Mutating an antibody against a YwpF-like protein

The target is a YwpF-like protein from Bacillales. Its binding site combines strands and loops with a helical region, and mixes charged side chains with hydrophobic ones.

Target sequence: MSLLKTFKMLSMTLVQGDQTIAIPLVDGIIINQENSHRSWILEMYVDKKDSTIFEQYNGSGELVEVKVVISYPENEPASFEVAVYAVKEIGDYVSVLLKGMLIRTRRKYALQLLTELVQDGLTGEKLITRFENDMRQRPHLKKDSAEI

Starting antibody Fv: VH: QVQLQQSDAELVKPGASVKISCKASGYTITNDAMHWVKQKPEQGLEWIGYIFLEDGLAKYNEKFKGKATLTADKSSSTAYMQLNSLTSEDSAVYFCKMDSIDYWGQGTTLTVSS VL: DIVMTQSQKFMSTSLGNRVSVTCKASQNIDDDLAWFQQKPGQSPKTLIYSASTRASGVPDRFTGSGSGTDFTLTINNVQSEDLAEYFCQQYYSTRWTFGGGTKLEIK

Predicted starting complex, target first:
């Protein structure tokens, strides 16, 4: 059974090669299903003029990197690797649906992993061994959304 | 034991297309990606992109967008790379490699000559 | 892109010697660095990952060191089978980049 967590998406930047493109949002939400490889769902509403860039990705199977500011304007952007699943006109706006995974720096992953292992009661040699193995295998973390 | 078996060497004319395969035997982890890498004679290695065998979603090096197209057949654990509009600059050895596994494919030599 | 530089394209040594292959990243990559060996006519073989961890089956005479931007592969007691090209690779980014390679010659 998945646990759904919903967040407000305040801004979006699309990464293309070495360039970034800010996407003005009318509205946006982020949902974390916490039970699958591509557990993050991003849905945004944009003006028609801002939706054109997403048509090339719509249903293409191509993964792209996006950076989003979540919940509060002062939060650091979070990076996701997502595919565009739908681009649909809704009244005067366009809805863009994206699905994918949170991209986490090695440092941020390590900090969250260590926190979860300690919270699970691991100490000493067992903690060290498990941490070393998990840093190599990079399992999904129990509180993936806690980094947002 | 996981093994990566690539298709045989190809000799093609400029302007043609070629499809190179990489079959993973021994099973595939569901969140594992297959990478493709180009090596020109006496030169270094260049990353092309990767594809997830589970759902066929792929990421590309911008340099290779339009040149390379990655696809996958989950039922046969096979990844494919199609190279289009071939020129002599595409002549190289192409390797596949799984993200989480230390093994590399044996390489597929592509020769584009007039 | 993160540029990986191996400044020495060729190195020459004798059996039993110690050699060091260097690799420099254009930005901090923590320890997300691998070293590969490629013998003539063969595909690459992983020697080191996480900058200093030997892959399974790799002899103790291969050691990796460094973090951040400066990395070194050291081969102690060089053997004839070490005739190969050695590459570094960063995986700090999902967009992999590789060093240009260093060819080791045994005299």
């Amino acid at each position: 059974m998945s646990l759904l967590k919903t967040f407000k998406m305040l801004s979006m930047t699309l990464v293309q090669g070495d360039q970034t493109i800010a996407i003005p949002l009318v509205d946006g939400i982020i949902i974390n299903q916490e039970n699958s490889h591509r557990s993050w769902i991003l849905e945004m509403y944009v003006d028609k003029k801002d939706s054109t860039i997403f048509e090339q990705y719509n249903g293409s199977g191509e993964l792209v990197e996006v950076k989003v500011v979540i919940s509060y304007p002062e939060n650091e952007p979070a990076s996701f690797e997502v595919a565009v699943y739908a681009v649909k006109e809704i009244g005067d706006y366009v809805s863009v649906l994206l699905k994918g995974m949170l991209i986490r720096t090695r440092r941020k992953y390590a900090l969250q992993l260590l926190t979860e292992l300690v919270q699970d009661g691991l100490t000493g040699e067992k903690l060290i061994t498990r941490f070393e193995n998990d840093m190599r295998q990079r399992p999904h973390l129990k509180k993936d959304s806690a980094e947002i | 034991q996981v093994q990566l078996q690539q298709s045989d060497a190809e000799l093609v004319k400029p302007g043609a297309s070629v499809k190179i395969s990489c079959k993973a035997s021994g099973y595939t982890i569901t969140n594992d990606a297959m990478h493709w890498v180009k090596q020109k004679p006496e030169q270094g290695l260049e990353w092309i992109g990767y594809i997830f065998l589970e759902d066929g979603l792929a990421k590309y090096n911008e340099k290779f967008k339009g040149k390379a197209t990655l696809t996958a057949d989950k039922s046969s654990s096979t990844a494919y790379m199609q190279l289009n509009s071939l020129t002599s600059e595409d002549s190289a050895v192409y390797f596949c490699k799984m993200d989480s596994i230390d093994y590399w494919g044996q390489g597929t030599t592509l020769t584009v000559s007039s | 892109d993160i540029v990986m530089t191996q400044s020495q394209k060729f190195m020459s040594t004798s059996l039993g010697n110690r050699v060091s292959v260097t690799c420099k990243a254009s930005q901090n990559i923590d320890d997300d660095l691998a070293w590969f060996q490629q013998k003539p006519g063969q595909s690459p073989k992983t020697l080191i990952y996480s900058a200093s961890t030997r892959a399974s089956g790799v002899p103790d005479r291969f050691t990796g060191s460094g973090s951040g931007t400066d990395f070194t592969l050291t081969i102690n007691n060089v053997q004839s089978e070490d005739l190969a090209e050695y590459f570094c690779q960063q995986y700090y980014s999902t967009r992999w980049t590789f060093g240009g390679g260093t060819k080791l010659e045994i005299k």

Residues are numbered sequentially along each chain, not by an antibody scheme. All structures and binding effects here are computed, not measured.

In the starting model, heavy-chain CDR-H2 lies against the target's loops and strands around R38, L63 and E81, while light-chain CDR-L1 reaches target R106. Each variant is made from, and compared with, the working design, meaning the best one so far.

Heavy-chain D99 and I101, in CDR-H3, make no stable contact with the target. What does the conservative pair D99E/I101L do?

Prediction: Computed affinity is essentially unchanged, and the working design stays. Heavy-chain E99 finds no steady partner and L101 only grazes target R136, probably too little to matter.

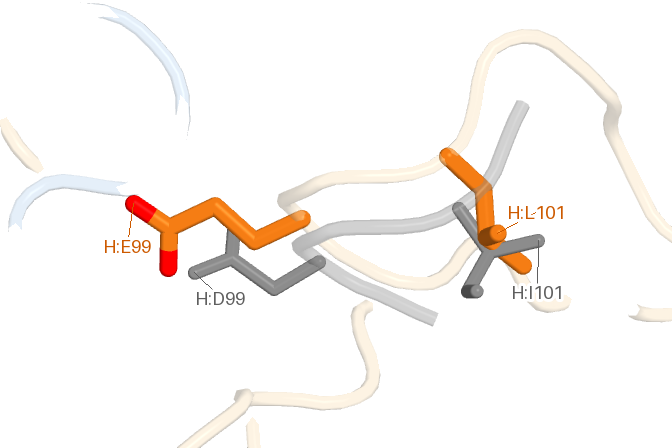
Heavy-chain D99E/I101L, with no target residue near enough to draw; close-ups show old side chains gray, new ones orange and target residues blue. These views use one predicted model apiece and draw its polar contacts as dashes; the discussion ignores those that don't recur across predictions.

In CDR-H2, heavy-chain Y50 hydrogen-bonds to target E81, and F52 rests against target H37, R38 and L63. How does Y50W/F52I fare?

Prediction: It is strongly disfavored by the calculation, which yields no reliable pose. Losing the Y50 hydroxyl, the flat F52 ring, or both could be responsible.

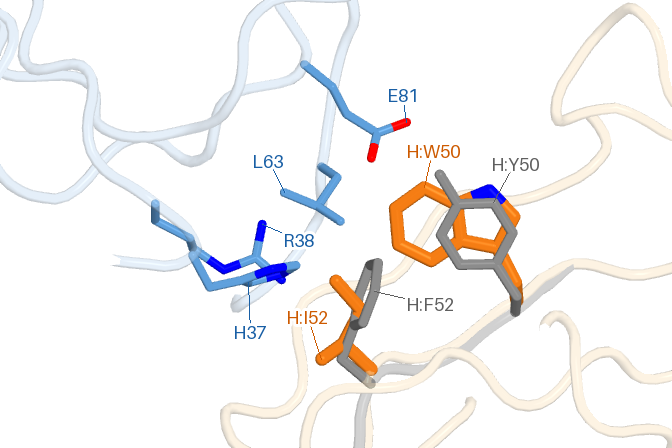
Heavy-chain Y50W/F52I with target H37, R38, L63 and E81.

In the same loop, heavy-chain E54 has no steady partner, while L57 nestles among target R38, G61, L63 and A83. What follows from E54G/L57F?

Prediction: Predicted affinity decreases sharply, and the antibody cannot be placed with confidence. A ring may crowd the space around position 57, or G54 may loosen the loop.

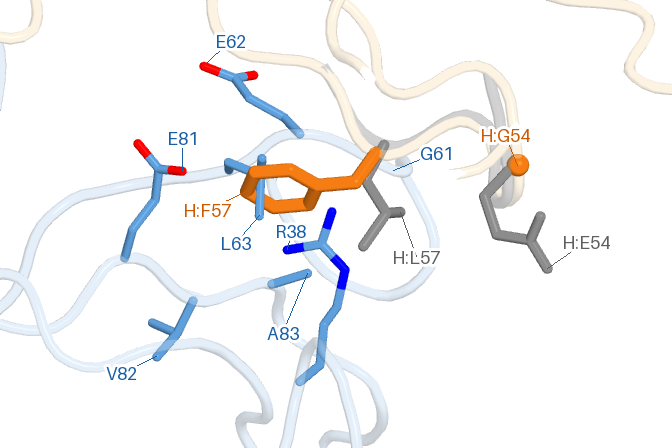
Heavy-chain E54G/L57F near target R38, G61, L63 and A83.

Heavy-chain N31, in CDR-H1, brushes target H37, and light-chain D31, in CDR-L1, forms a salt bridge with target R106. What if both become aromatic, in heavy-chain N31Y/light-chain D31W?

Prediction: This variant is predicted to bind far worse and has no dependable pose. Lost charge pairing and added bulk are both plausible causes.

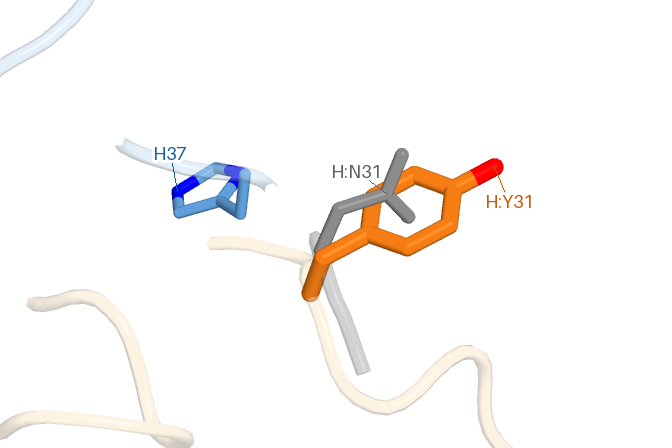
Heavy-chain N31Y beside target H37.

How do the smaller side chains of heavy-chain N31L/light-chain D31Q do at these same positions, facing target H37 and R106?

Prediction: Predicted affinity again decreases greatly, with the placement uncertain. Both variants remove the charge of light-chain D31, suggesting that it matters, but both also replace heavy-chain N31.

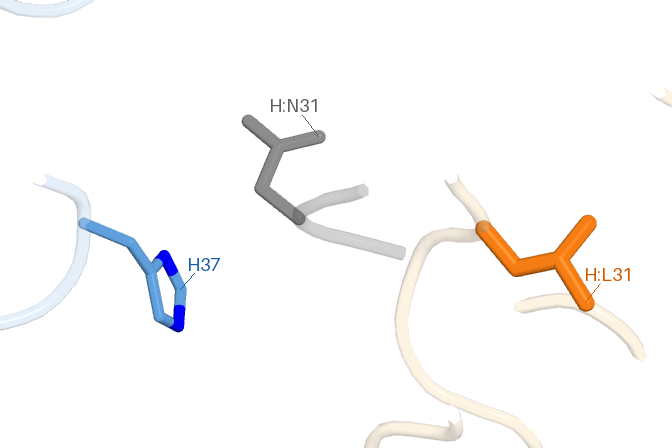
Heavy-chain N31L beside target H37.

Heavy-chain L57F/light-chain D31S alters the packing around target L63 and the partner of target R106. What is the result?

Prediction: The calculation strongly disfavors it and settles on no trustworthy pose. Crowding at heavy-chain 57 or the missing light-chain charge could each explain this.

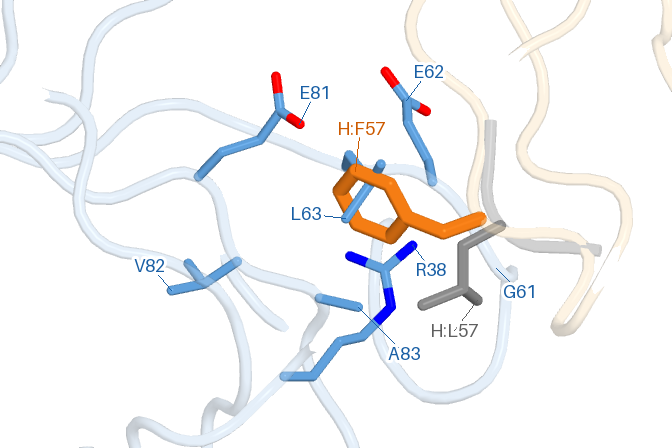
Heavy-chain L57F among target R38, G61, L63 and A83.

Light-chain D32 also forms a salt bridge with target R106. What happens when it changes along with the residue against target L63 and A83, in heavy-chain L57Q/light-chain D32Y?

Prediction: Binding is predicted to be much worse, and no convincing complex emerges. Likely costs are a polar amide in a hydrophobic contact and a lost negative charge.

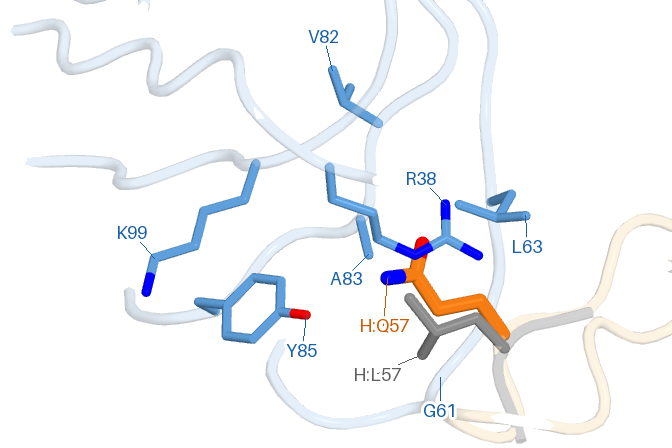
Heavy-chain L57Q near target R38, L63, A83 and Y85.

Heavy-chain A58, in CDR-H2, makes backbone-to-backbone hydrogen bonds with target G61 and L63, while I101 has no steady contact. What does A58F/I101L bring?

Prediction: Predicted affinity increases, and this becomes the working design. Heavy-chain F58 keeps the backbone bonds and adds packing against target S60, G61 and E62. The pose shifts, and heavy-chain Y60 leaves target E62. Since L101 has no steady contact, the ring's added surface is the likelier cause, though no variant isolates it.

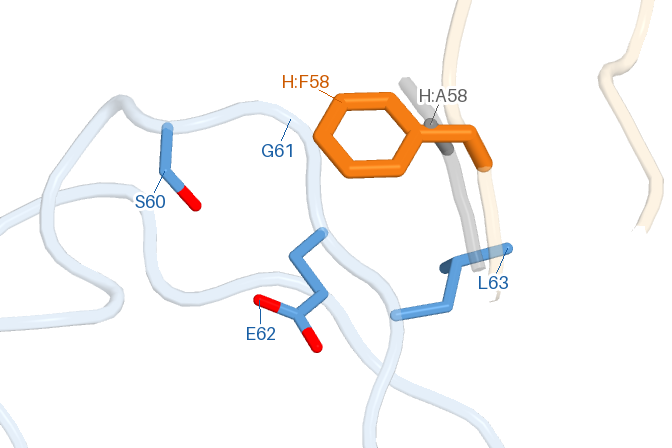
Heavy-chain A58F with target S60, G61, E62 and L63.

Target R136 now forms a salt bridge with heavy-chain D102 in CDR-H3 and a hydrogen bond with light-chain Y49 in the framework. How does heavy-chain D102Y/light-chain Y49S compare?

Prediction: It is predicted to bind worse. The pose moves and neither new residue holds a target contact, so releasing R136 probably explains the loss.

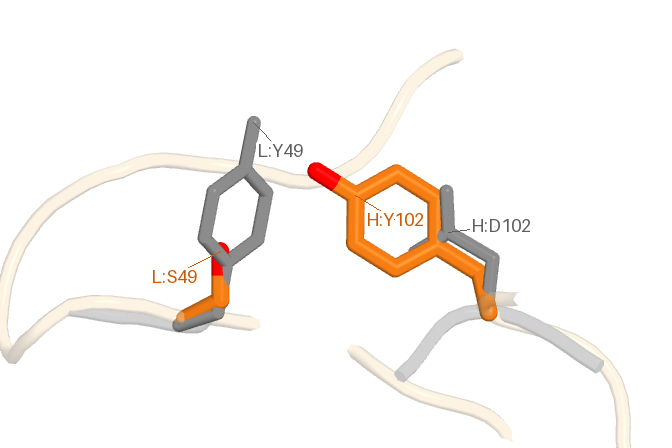
Heavy-chain D102Y/light-chain Y49S, with no target residue close enough to draw.

Heavy-chain I29, in CDR-H1, leans on target Q137, while S100, in CDR-H3, has no stable partner. What about I29F/S100T?

Prediction: The calculation is about indifferent, so neither mutation is kept. Heavy-chain F29 has no steady contact, and T100 only skims target R106, R107, A110 and M135. Heavy-chain Y27 gains packing with target E132, and heavy-chain N31 gains packing with target R136 and a hydrogen bond to its backbone. Gains and losses may cancel.

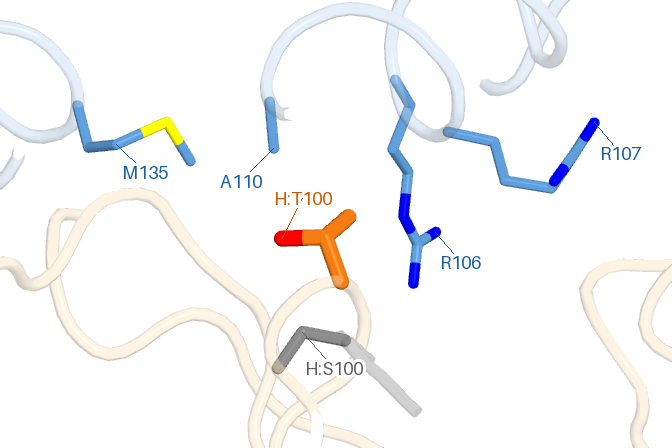
Heavy-chain S100T with target R106, R107, A110 and M135.

Heavy-chain T30, in CDR-H1, lightly touches target H37, and D55, in CDR-H2, forms a salt bridge with target R38. What does T30P/D55N do?

Prediction: Predicted affinity decreases steeply. The pose shifts and neither new residue keeps a contact. Heavy-chain F52 and L57 also lose target R38, and heavy-chain N31 loses target H37. The D55 charge may hold R38 in place for its neighbors, although P30 could also distort its own loop.

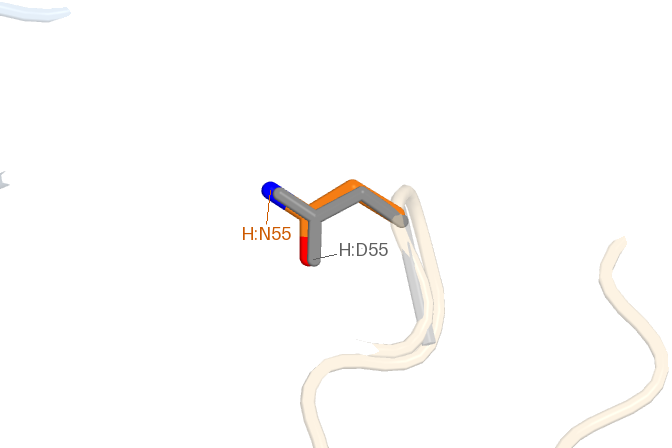
Heavy-chain D55N, with no target residue within drawing range.

In the working design, heavy-chain N31 lies against target H37, and L57 against target R38, G61 and L63. How does N31Q/L57D fare?

Prediction: It is heavily disfavored by the calculation, with no reliable pose. Every variant with F, Q or D at heavy-chain 57 fares badly, suggesting a need for a medium-sized hydrophobic side chain, though each carries a second mutation.

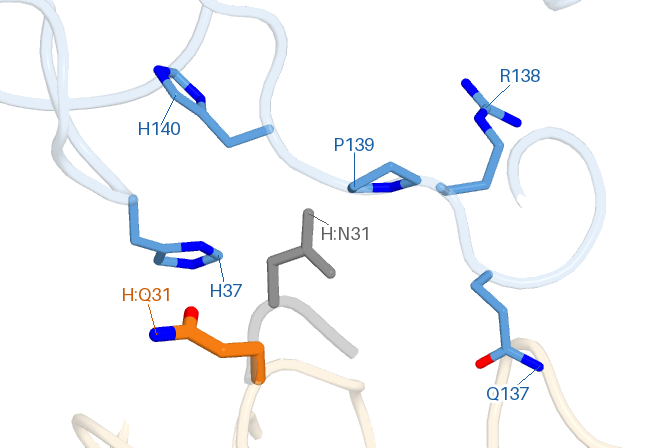
Heavy-chain N31Q near target H37, Q137, R138, P139 and H140.

Heavy-chain I29 touches target Q137, while F58 covers target S60 to E62 and bonds through its backbone to target G61 and L63. What comes of I29L/F58T?

Prediction: The variant is predicted to bind far worse, and its pose is uncertain. The small, branched T58 may lose the ring's packing and disturb the backbone pairing, but I29L could contribute.

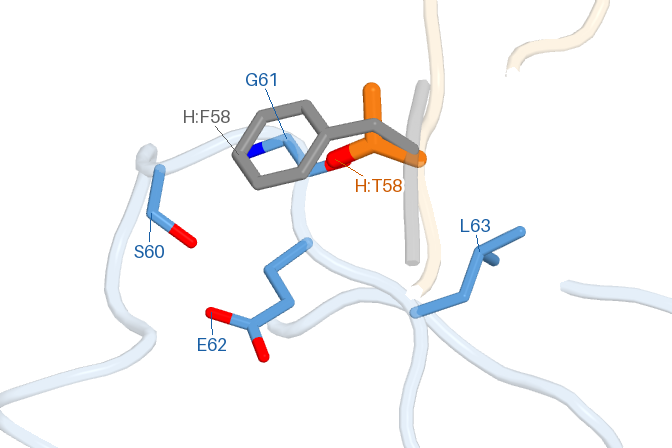
Heavy-chain F58T with target S60, G61, E62 and L63.

Heavy-chain D99 and S100 have no steady target contacts in the working design. What does D99E/S100T do?

Prediction: It is favored by the calculation and becomes the working design. Heavy-chain E99 forms a salt bridge with target R106 and meets target R107 through packing and a backbone hydrogen bond. T100 settles against target A110, L111, L114 and F131. Elsewhere, heavy-chain I29 reaches target I128, and heavy-chain T30 and N31 gain backbone hydrogen bonds to target E132, as N31 leaves target H37.

The longer acid probably reaches the positive charge better, while the extra methyl of T100 suits a hydrophobic helical patch. Each mutation appeared earlier in a neutral variant, so their value may depend on each other or on the surrounding sequence.

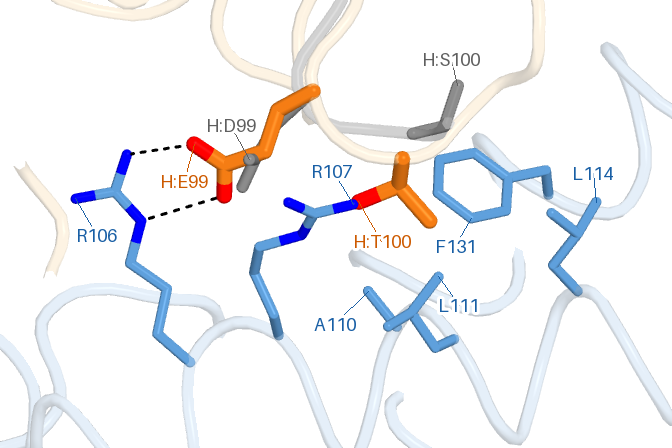
Heavy-chain D99E/S100T with target R106, R107, A110, L111, L114 and F131.

Heavy-chain Y50 now lies against target L63 and R106 and hydrogen-bonds to target E81 and R106. K59, also in CDR-H2, touches E81 and forms a salt bridge with it. What is the effect of Y50W/K59R?

Prediction: Predicted affinity decreases greatly. Heavy-chain R59 pairs with target E65 and E81, but W50 merely packs against target L63 and E81. Heavy-chain N31 loses a hydrogen bond to target E132, and heavy-chain D32 and F52 part from target F131 and R38, respectively. Both variants containing Y50W fare badly, which points to the Y50 hydroxyl without proving its role.

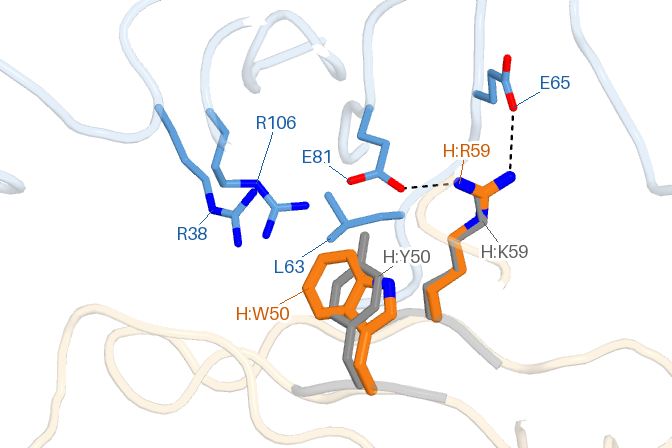
Heavy-chain Y50W/K59R with target R38, L63, E65, E81 and R106.

The best design overall carries heavy-chain A58F/D99E/S100T/I101L with an unchanged light chain, and is predicted to bind far better than the start.

Final sequence: VH: QVQLQQSDAELVKPGASVKISCKASGYTITNDAMHWVKQKPEQGLEWIGYIFLEDGLFKYNEKFKGKATLTADKSSSTAYMQLNSLTSEDSAVYFCKMETLDYWGQGTTLTVSS VL: DIVMTQSQKFMSTSLGNRVSVTCKASQNIDDDLAWFQQKPGQSPKTLIYSASTRASGVPDRFTGSGSGTDFTLTINNVQSEDLAEYFCQQYYSTRWTFGGGTKLEIK

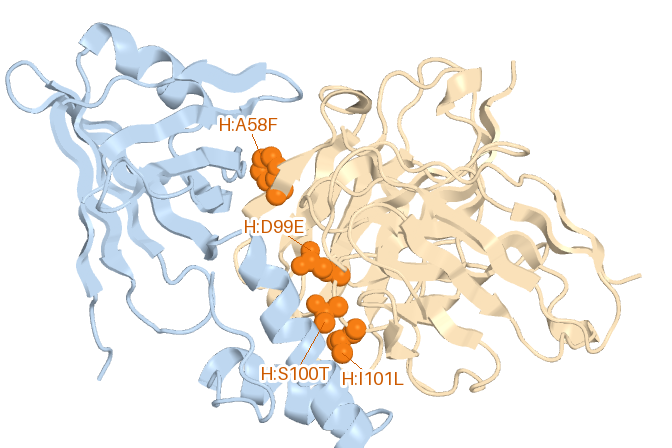
The final complex, with the target pale blue, the antibody pale orange and side chains that differ from the start as orange spheres.

The predictions favor a binder that spans both parts of the site. Against the loops and strands, they favor heavy-chain Y50 with its hydroxyl at target E81 and R106, aromatic F52 and aliphatic L57 around target L63, and an F58 ring over target S60 to E62 with its backbone pairing intact. Against the helices, they favor a long acid at heavy-chain 99 for target R106, together with a small, methyl-bearing residue at heavy-chain 100 for the patch around target L111 and F131.

Complementary charges complete the confidently modelled final interface. Heavy-chain E54, D55, K59 and K65 pair with target R136, R38, E81 and E62, respectively, while light-chain D30, D31 and D32 now face target R104 and K108. Because mutations come in pairs, individual blame remains an inference, but the predictions argue against neutralizing acids that pair with the target, putting W at heavy-chain 50, making heavy-chain 57 aromatic or polar, and trading the F58 ring for a small branched side chain.